The starting design is a 64-residue helical minibinder that lays its first two helices against a mostly helical face of its target, a sensor histidine kinase from Actinomycetes (possibly a single domain of it).

Target sequence: VDLVDETIAEVRATVRKLRNTDPADSADLHDSIRAEVRTAGELLGFAPRLHVAGDLANVPRKHADDARAALREALSNVVRHSGATNVQIDVRRDEKHLLLRVADNGCGIPSGVTQRGLRHLAERAKSASGDFRVVSSPNGTTLTWSVPV

Starting binder: SFSEEDLQGIIRNARRRVMSLEKPADYERFAELPLEYFGPGLSPEQRERFREAAEEIIAEKAAQ

Modelled complex:
């Protein structure tokens, strides 16, 4: 009886671990965000400030994929064009929304820059009943992306 | 693909990054890091131009 109970507990713990490490599970989103921010920091020569509010562990895979794409494109633009010395990244999850905000203090996105990635993100946000906004000026760029969850 | 302005921005970033480094062992890694990150969006010609710029950046830093 005691041995059987211990075995069952071990199986349950293993199943929970496997589900949490499933490629689709949202535990990987937080790690993905940290990894992307770290790589951007290596390219920039300074560490972006990252703030995460709420639990990213149960974000649906589609939303997690969209958030990773938005973060990558936002950071890509900072690296290519901004000349920033400061980058702030906010990720927020509450009961109704997943929100990503990336703000830099650089010189903005030049008009001659390819914007295909931003258009794709806007289309993906609209298809998910979300929102996508970029405000760019000589004093910096703020990208805001959100989807209902 | 990236525009010419995009490519020049990527090269400027690589130069800025490498010029701030202290260890010669890091020069190549950080000069080439943008190619790993942006490479899928660069044409073969743009990748070659970036490589040429990266070699020039490394040499410039090493001469300091």
């Amino acid at each position: 009886v005691d041995l059987v109970d211990e075995t069952i507990a071990e199986v349950r713990a293993t199943v929970r671990k496997l589900r949490n490490t499933d490629p689709a599970d949202s535990a990987d989103l937080h790690d993905s965000i940290r990894a992307e921010v770290r790589t951007a920091g290596e390219l920039l020569g300074f560490a972006p400030r990252l703030h995460v509010a709420g639990d990213l562990a149960n974000v649906p895979r589609k939303h997690a994929d969209d958030a990773r794409a938005a973060l990558r494109e936002a950071l890509s633009n900072v690296v290519r064009h901004s000349g920033a010395t400061n980058v702030q990244i906010d990720v927020r999850r509450d009961e109704k929304h997943l929100l990503l905000r990336v703000a830099d203090n650089g010189c903005g996105i030049p008009s001659g820059v390819t914007q295909r990635g931003l258009r794709h993100l806007a289309e993906r946000a609209k298809s998910a009943s979300g929102d996508f906004r970029v405000v760019s000026s000589p004093n910096g760029t703020t990208l805001t992306w959100s989807v209902p969850v | 693909s990236f525009s010419e302005e995009d490519l020049q921005g990527i090269i400027r970033n690589a130069r800025r990054r490498v010029m701030s480094l202290e260890k010669p062992a890091d020069y190549e890694r950080f000069a080439e890091l943008p190619l790993e990150y942006f490479g899928p969006g660069l044409s073969p010609e743009q990748r070659e131009r970036f490589r040429e710029a990266a070699e020039e950046i490394i040499a410039e830093k090493a001469a300091q």

Nothing here is measured in an experiment; structures and binding effects alike are computed predictions.

At one end of the interface, binder Phe2, Asp6, Ile10 and Phe38 gather around target Arg80. At the other, binder Asn13 and Arg17 hydrogen-bond to the backbone of target Leu43 and Glu42. The binder's second helix covers that leucine with Leu33, Pro34 and Tyr37. Each round mutates the best binder design so far.

Round 1 makes P34E and Y37F. Pro34 rests on target Leu43, while Tyr37 lies against target Thr39, Leu43, Arg72 and Ser76 and hydrogen-bonds to Glu36 and Arg72. Set against the start, the variant is predicted to be an equivalent binder, and it is not kept. Glu34 still meets the leucine, and Phe37 loses the side-chain hydrogen bonds but retains the ring contacts, which may be enough in this setting.

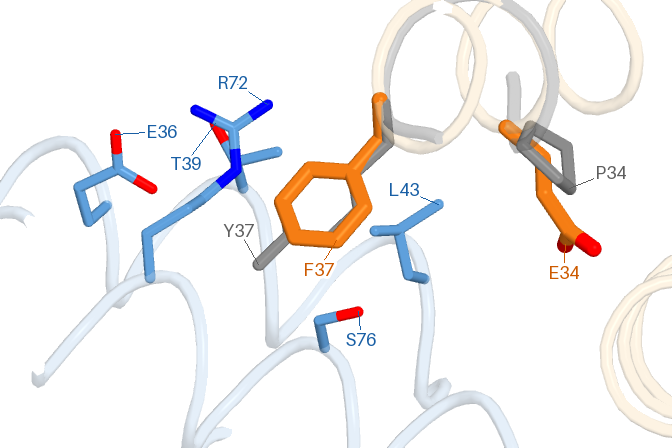
P34E and Y37F beside target Glu36, Leu43 and Arg72, with old side chains gray, new ones orange and target residues blue. These views use one predicted model apiece and draw its polar contacts as dashes; only those that persist from model to model count as bonds in the text.

Round 2 makes A25E, at a second-helix position with no lasting target contact. Should this mutation be made, recognition of the target is expected to continue about unaltered. The glutamate finds no partner either, and the starting design stays.

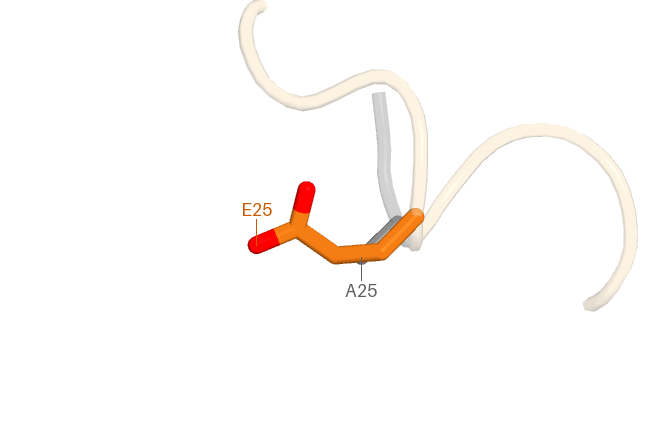
A25E, with no target residue near enough to draw.

Round 3 pairs N13Q with L33Y. Asn13 bonds to the backbone of target Leu43 and touches Val79; Leu33 leans on target Glu42 and Leu43. The variant is predicted to bind about as strongly and is set aside. Gln13 keeps the backbone bond, and Tyr33 adds a hydrogen bond to target Glu42. Losses may offset that gain, including binder Arg29's salt bridge to the same glutamate.

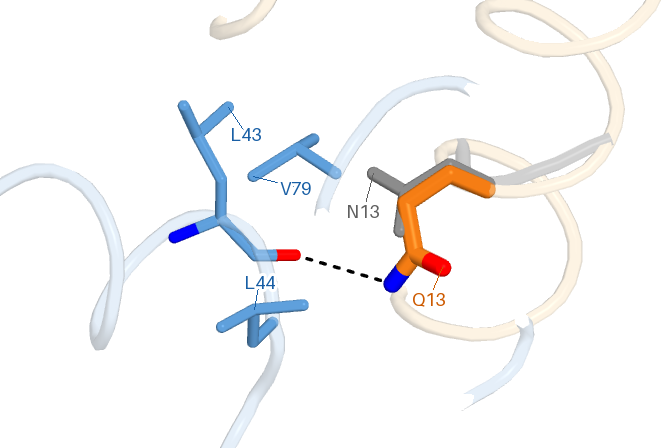
N13Q near target Leu43, Leu44 and Val79.

Round 4 makes E52A in the third helix, where Glu52 has no regular partner on the target. The change is neutral for predicted binding and is not retained. Alanine is likewise out of contact, so the charge here probably matters little to recognition.

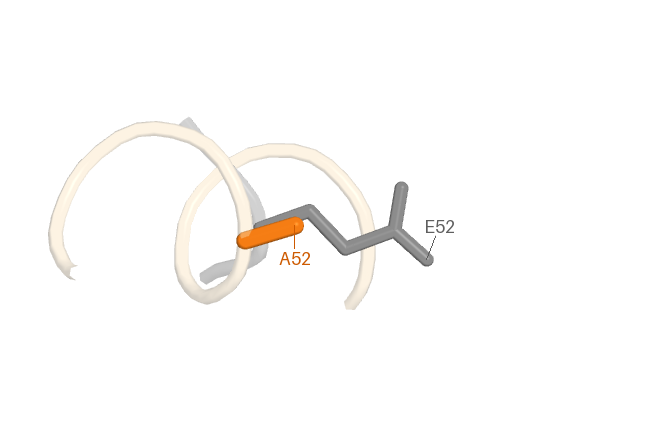
E52A, with no target residue in drawing range.

Round 5 combines A25E with A31V, replacing two alanines that do not steadily touch the target. Against the best design so far, the variant is a stronger predicted binder, and both mutations carry forward. Neither new side chain engages the target, though binder Arg17 now touches target Leu43. Since A25E alone is neutral, Val31 or the combination seems responsible, but the contacts offer no clear mechanism.

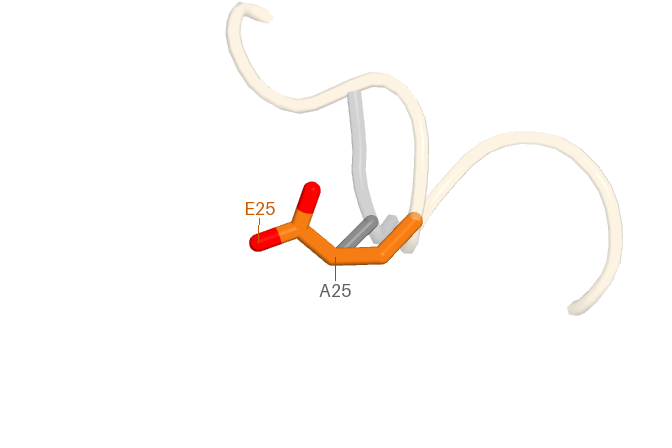
The A25E site, with no target residue close enough to show.

Round 6 makes N13R, replacing the asparagine that touches target Val79 and bonds to the Leu43 backbone. With this mutation, recognition is expected to deteriorate sharply, so Asn13 stays. Arg13 bonds to the backbone of target Val79 instead, and binder Arg16 loses a bond to the backbone of target Leu44. Given that glutamine is tolerated in round 3, the site seems to suit a neutral amide better than a long, charged group.

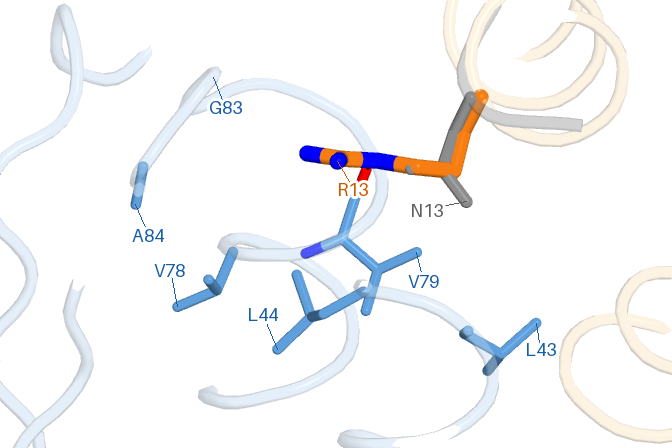
N13R among target Leu43, Leu44, Val79 and Gly83.

Round 7 makes D6T and P34E. Asp6 forms a salt bridge with target Arg80 and a hydrogen bond with His81; Pro34 sits on target Leu43. The variant is predicted to bind far less strongly and is dropped. It cannot be placed reliably on the target, so its contacts are unknown. Losing the aspartate's charge is a plausible cause, though this pair cannot establish it.

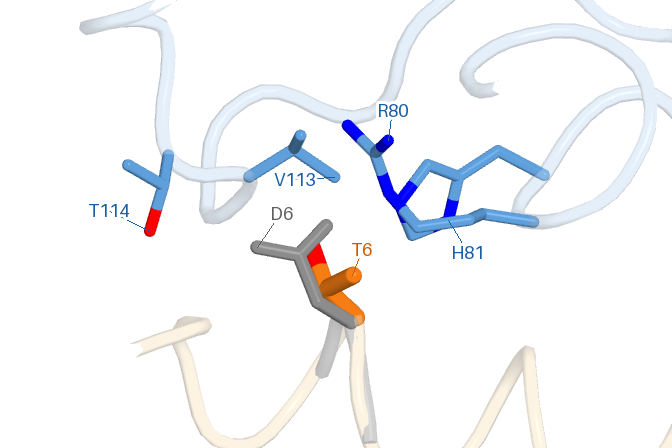
D6T overlaid on the earlier design's pose, near target Arg80 and His81.

Round 8 makes G9S and Y37K. Gly9 grazes target Arg80, while Tyr37 spreads across target Thr39, Leu43, Arg72 and Ser76. The change badly hurts predicted binding and is discarded. No dependable bound arrangement emerges. Lysine would remove a broad ring and bring positive charge near target Arg72, but serine might also crowd the glycine's place.

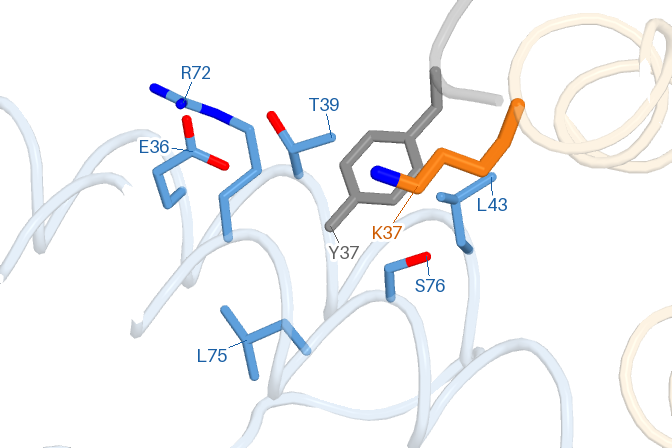
Y37K with target Glu36, Thr39, Leu43, Arg72 and Ser76.

Round 9 makes F2E and F38I. Both phenylalanines lie against target Arg80, and Phe38 also meets target Ser76 and Val79. Compared with the best design so far, the variant is a much weaker binder in the model and is not kept. Glu2 pairs with target Arg116, while Ile38 no longer reaches the serine. Removing both rings from around target Arg80 probably costs more than the new salt bridge returns.

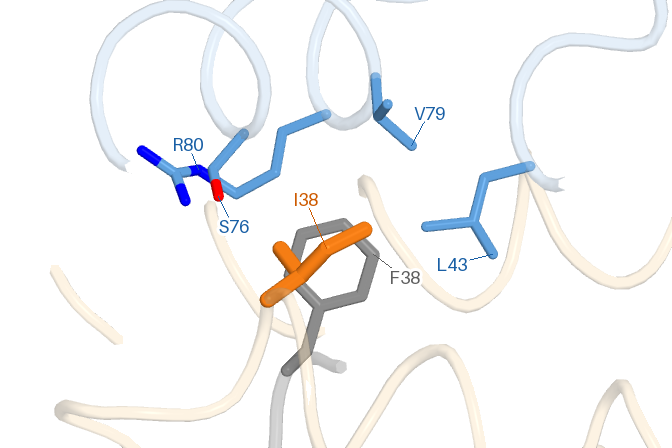
F38I facing target Ser76, Val79 and Arg80.

Round 10 makes P34V, replacing the proline that rests on target Leu43. Should this mutation be made, recognition is predicted to improve, and it joins the best design so far. Val34 only brushes the leucine, but binder Phe30 moves its contact from target Glu42 to Leu43, and binder Glu5 picks up target Val113. Binder Arg29 loses its salt bridge. Replacing proline restores a backbone NH, which may let the second helix settle more comfortably.

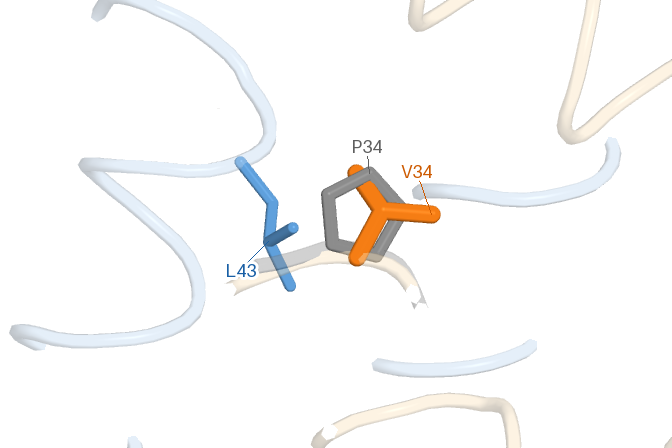
P34V beside target Leu43.

Round 11 makes F2E and F30Y, changing rings that touch target Arg80 and Leu43, respectively. The variant is expected to bind less strongly and is set aside. Glu2 forms a salt bridge with that arginine, and Tyr30 keeps its leucine contact while adding a bond to the leucine's backbone. Polar groups must shed water to pair up, which may explain why these additions do not pay.

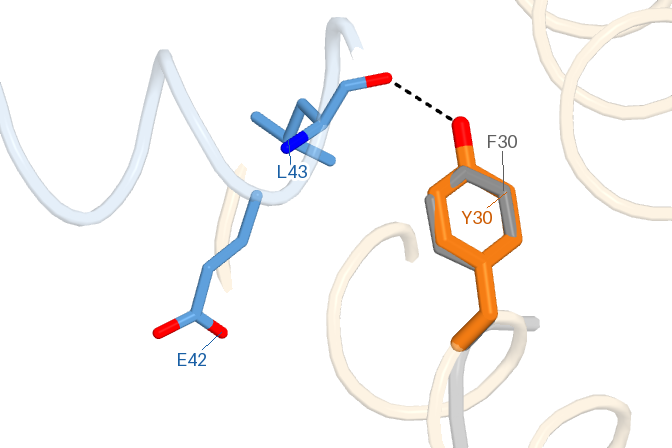
F30Y next to target Glu42 and Leu43.

Round 12 makes R17L and F38Q. Arg17 bonds to the backbone of target Glu42 and runs along Leu43, Leu44 and Gly45; Phe38 covers target Val79 and Arg80. The change greatly hurts computed binding and is dropped, with no trustworthy placement to inspect. A leucine side chain cannot donate hydrogen bonds and glutamine offers little nonpolar surface, so either could contribute.

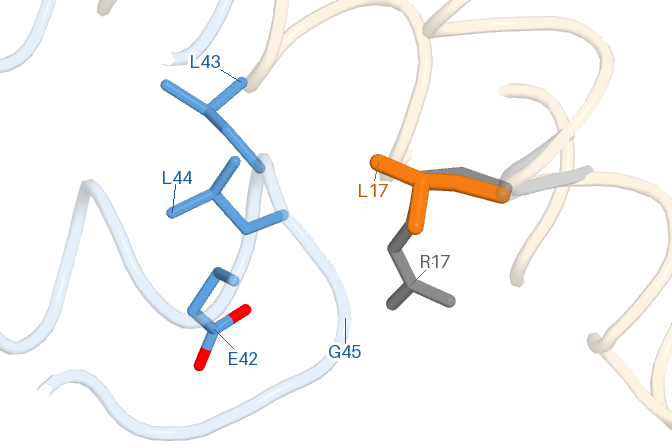
R17L overlaid on the earlier design's pose, by target Glu42, Leu43, Leu44 and Gly45.

Round 13 makes G9L and V34F. Gly9 lightly touches target Val79 and Arg80, as Val34 does target Leu43. Set against the best design so far, the variant is a far weaker predicted binder and is discarded. Leu9 meets target His81 and Phe34 meets target Leu43, but the binder shifts and its Asn13 loses the backbone bond. Added bulk at one or both sites probably pushes the helices out of place.

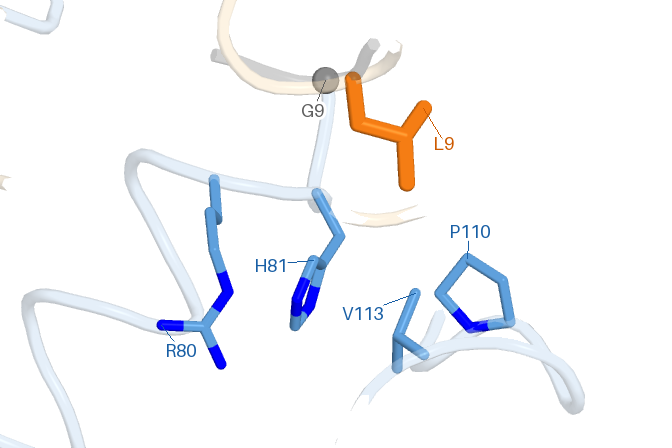
G9L near target Arg80, His81, Pro110 and Val113.

Round 14 makes D6T alone, replacing the aspartate paired with target Arg80 and His81. With this mutation, predicted recognition deteriorates steeply, so Asp6 stays. Threonine still touches the arginine but makes neither the salt bridge nor the hydrogen bond, and binder Phe2 loses its contact too. The carboxylate appears to organize this end of the interface.

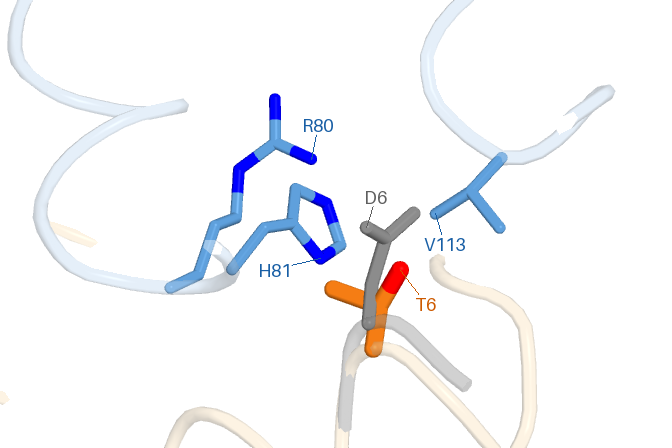
D6T with target Arg80, His81 and Val113.

Round 15 makes Y37F alone, where the tyrosine now contacts target Thr39, Leu43, Arg72 and Ser76 without steady hydrogen bonds. The variant is predicted to bind less strongly and is not kept. Phe37 retains those neighbors, and its backbone even bonds to target Arg72. The hydroxyl thus seems useful in this background, although the contacts explain neither the loss nor the difference from round 1.

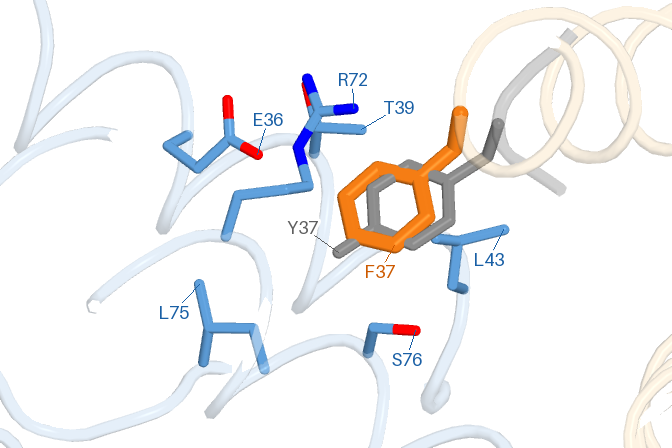
Y37F among target Thr39, Leu43, Arg72 and Ser76.

Round 16 makes F2Y and D6I. Both old residues engage target Arg80, and Asp6 also bonds to target His81. The change severely hurts modelled binding and is dropped. The binder repositions, with Tyr2 just skimming target Ser76 and Ile6 touching the arginine without a charge to offer it. This fits round 14, though the tyrosine may share the blame.

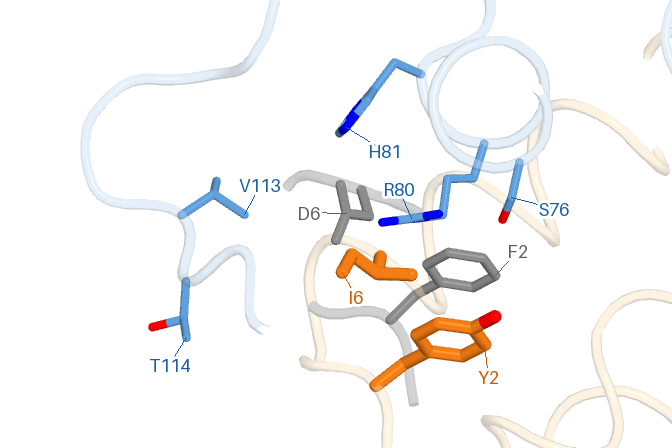
F2Y and D6I near target Ser76, Arg80 and His81.

Round 17 makes R17Q, replacing the arginine that stretches along target Glu42 to Gly45. Against the best design so far, the variant is predicted to be a much weaker binder, so Arg17 stays. Gln17 bonds to the backbone of target Leu44, but the arginine's contacts disappear, as does binder Arg16's bond to that backbone. Glutamine probably lacks the reach and charge that suit this helix end.

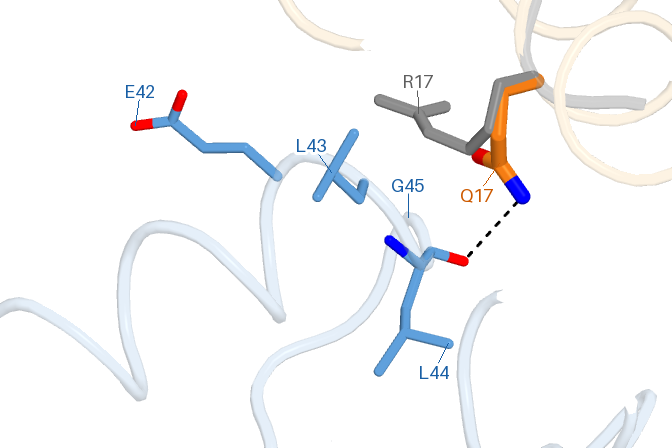
R17Q alongside target Glu42, Leu43, Leu44 and Gly45.

The best design overall comes from round 10. It carries A25E, A31V and P34V and is predicted to bind far better than the start.

Final binder: SFSEEDLQGIIRNARRRVMSLEKPEDYERFVELVLEYFGPGLSPEQRERFREAAEEIIAEKAAQ

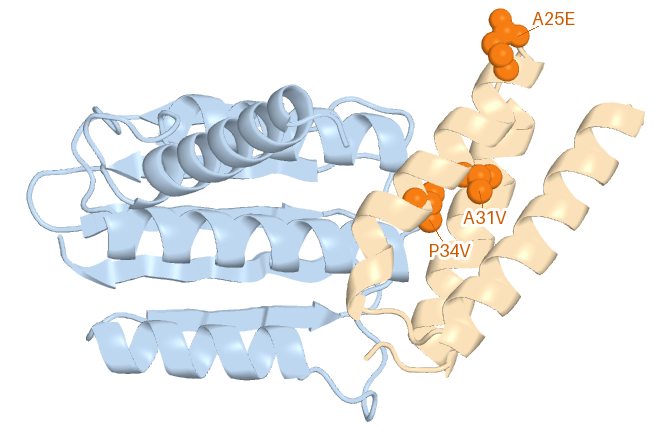
The final complex, with the target pale blue, the binder pale orange and the side chains changed by A25E, A31V and P34V as orange spheres.

For this target, the predictions favor an aspartate at binder position 6 to meet target Arg80 and His81, and an amide at 13 and arginine at 17 to bond with the backbone around target Glu42 and Leu43. They also favor tyrosine at binder position 37, spanning target Leu43 and Arg72. Phenylalanines at binder positions 2 and 38 and glycine at 9 look worth keeping, though that evidence comes only from paired mutations.

The predicted gains come from second-helix positions with little direct contact: valine at 34, and valine at 31 together with glutamate at 25. The predictions argue against neutralizing Asp6, shortening Arg17, placing arginine at 13, or adding bulk at 9 and 34 together. Trading an aromatic contact for a new salt bridge also deserves caution.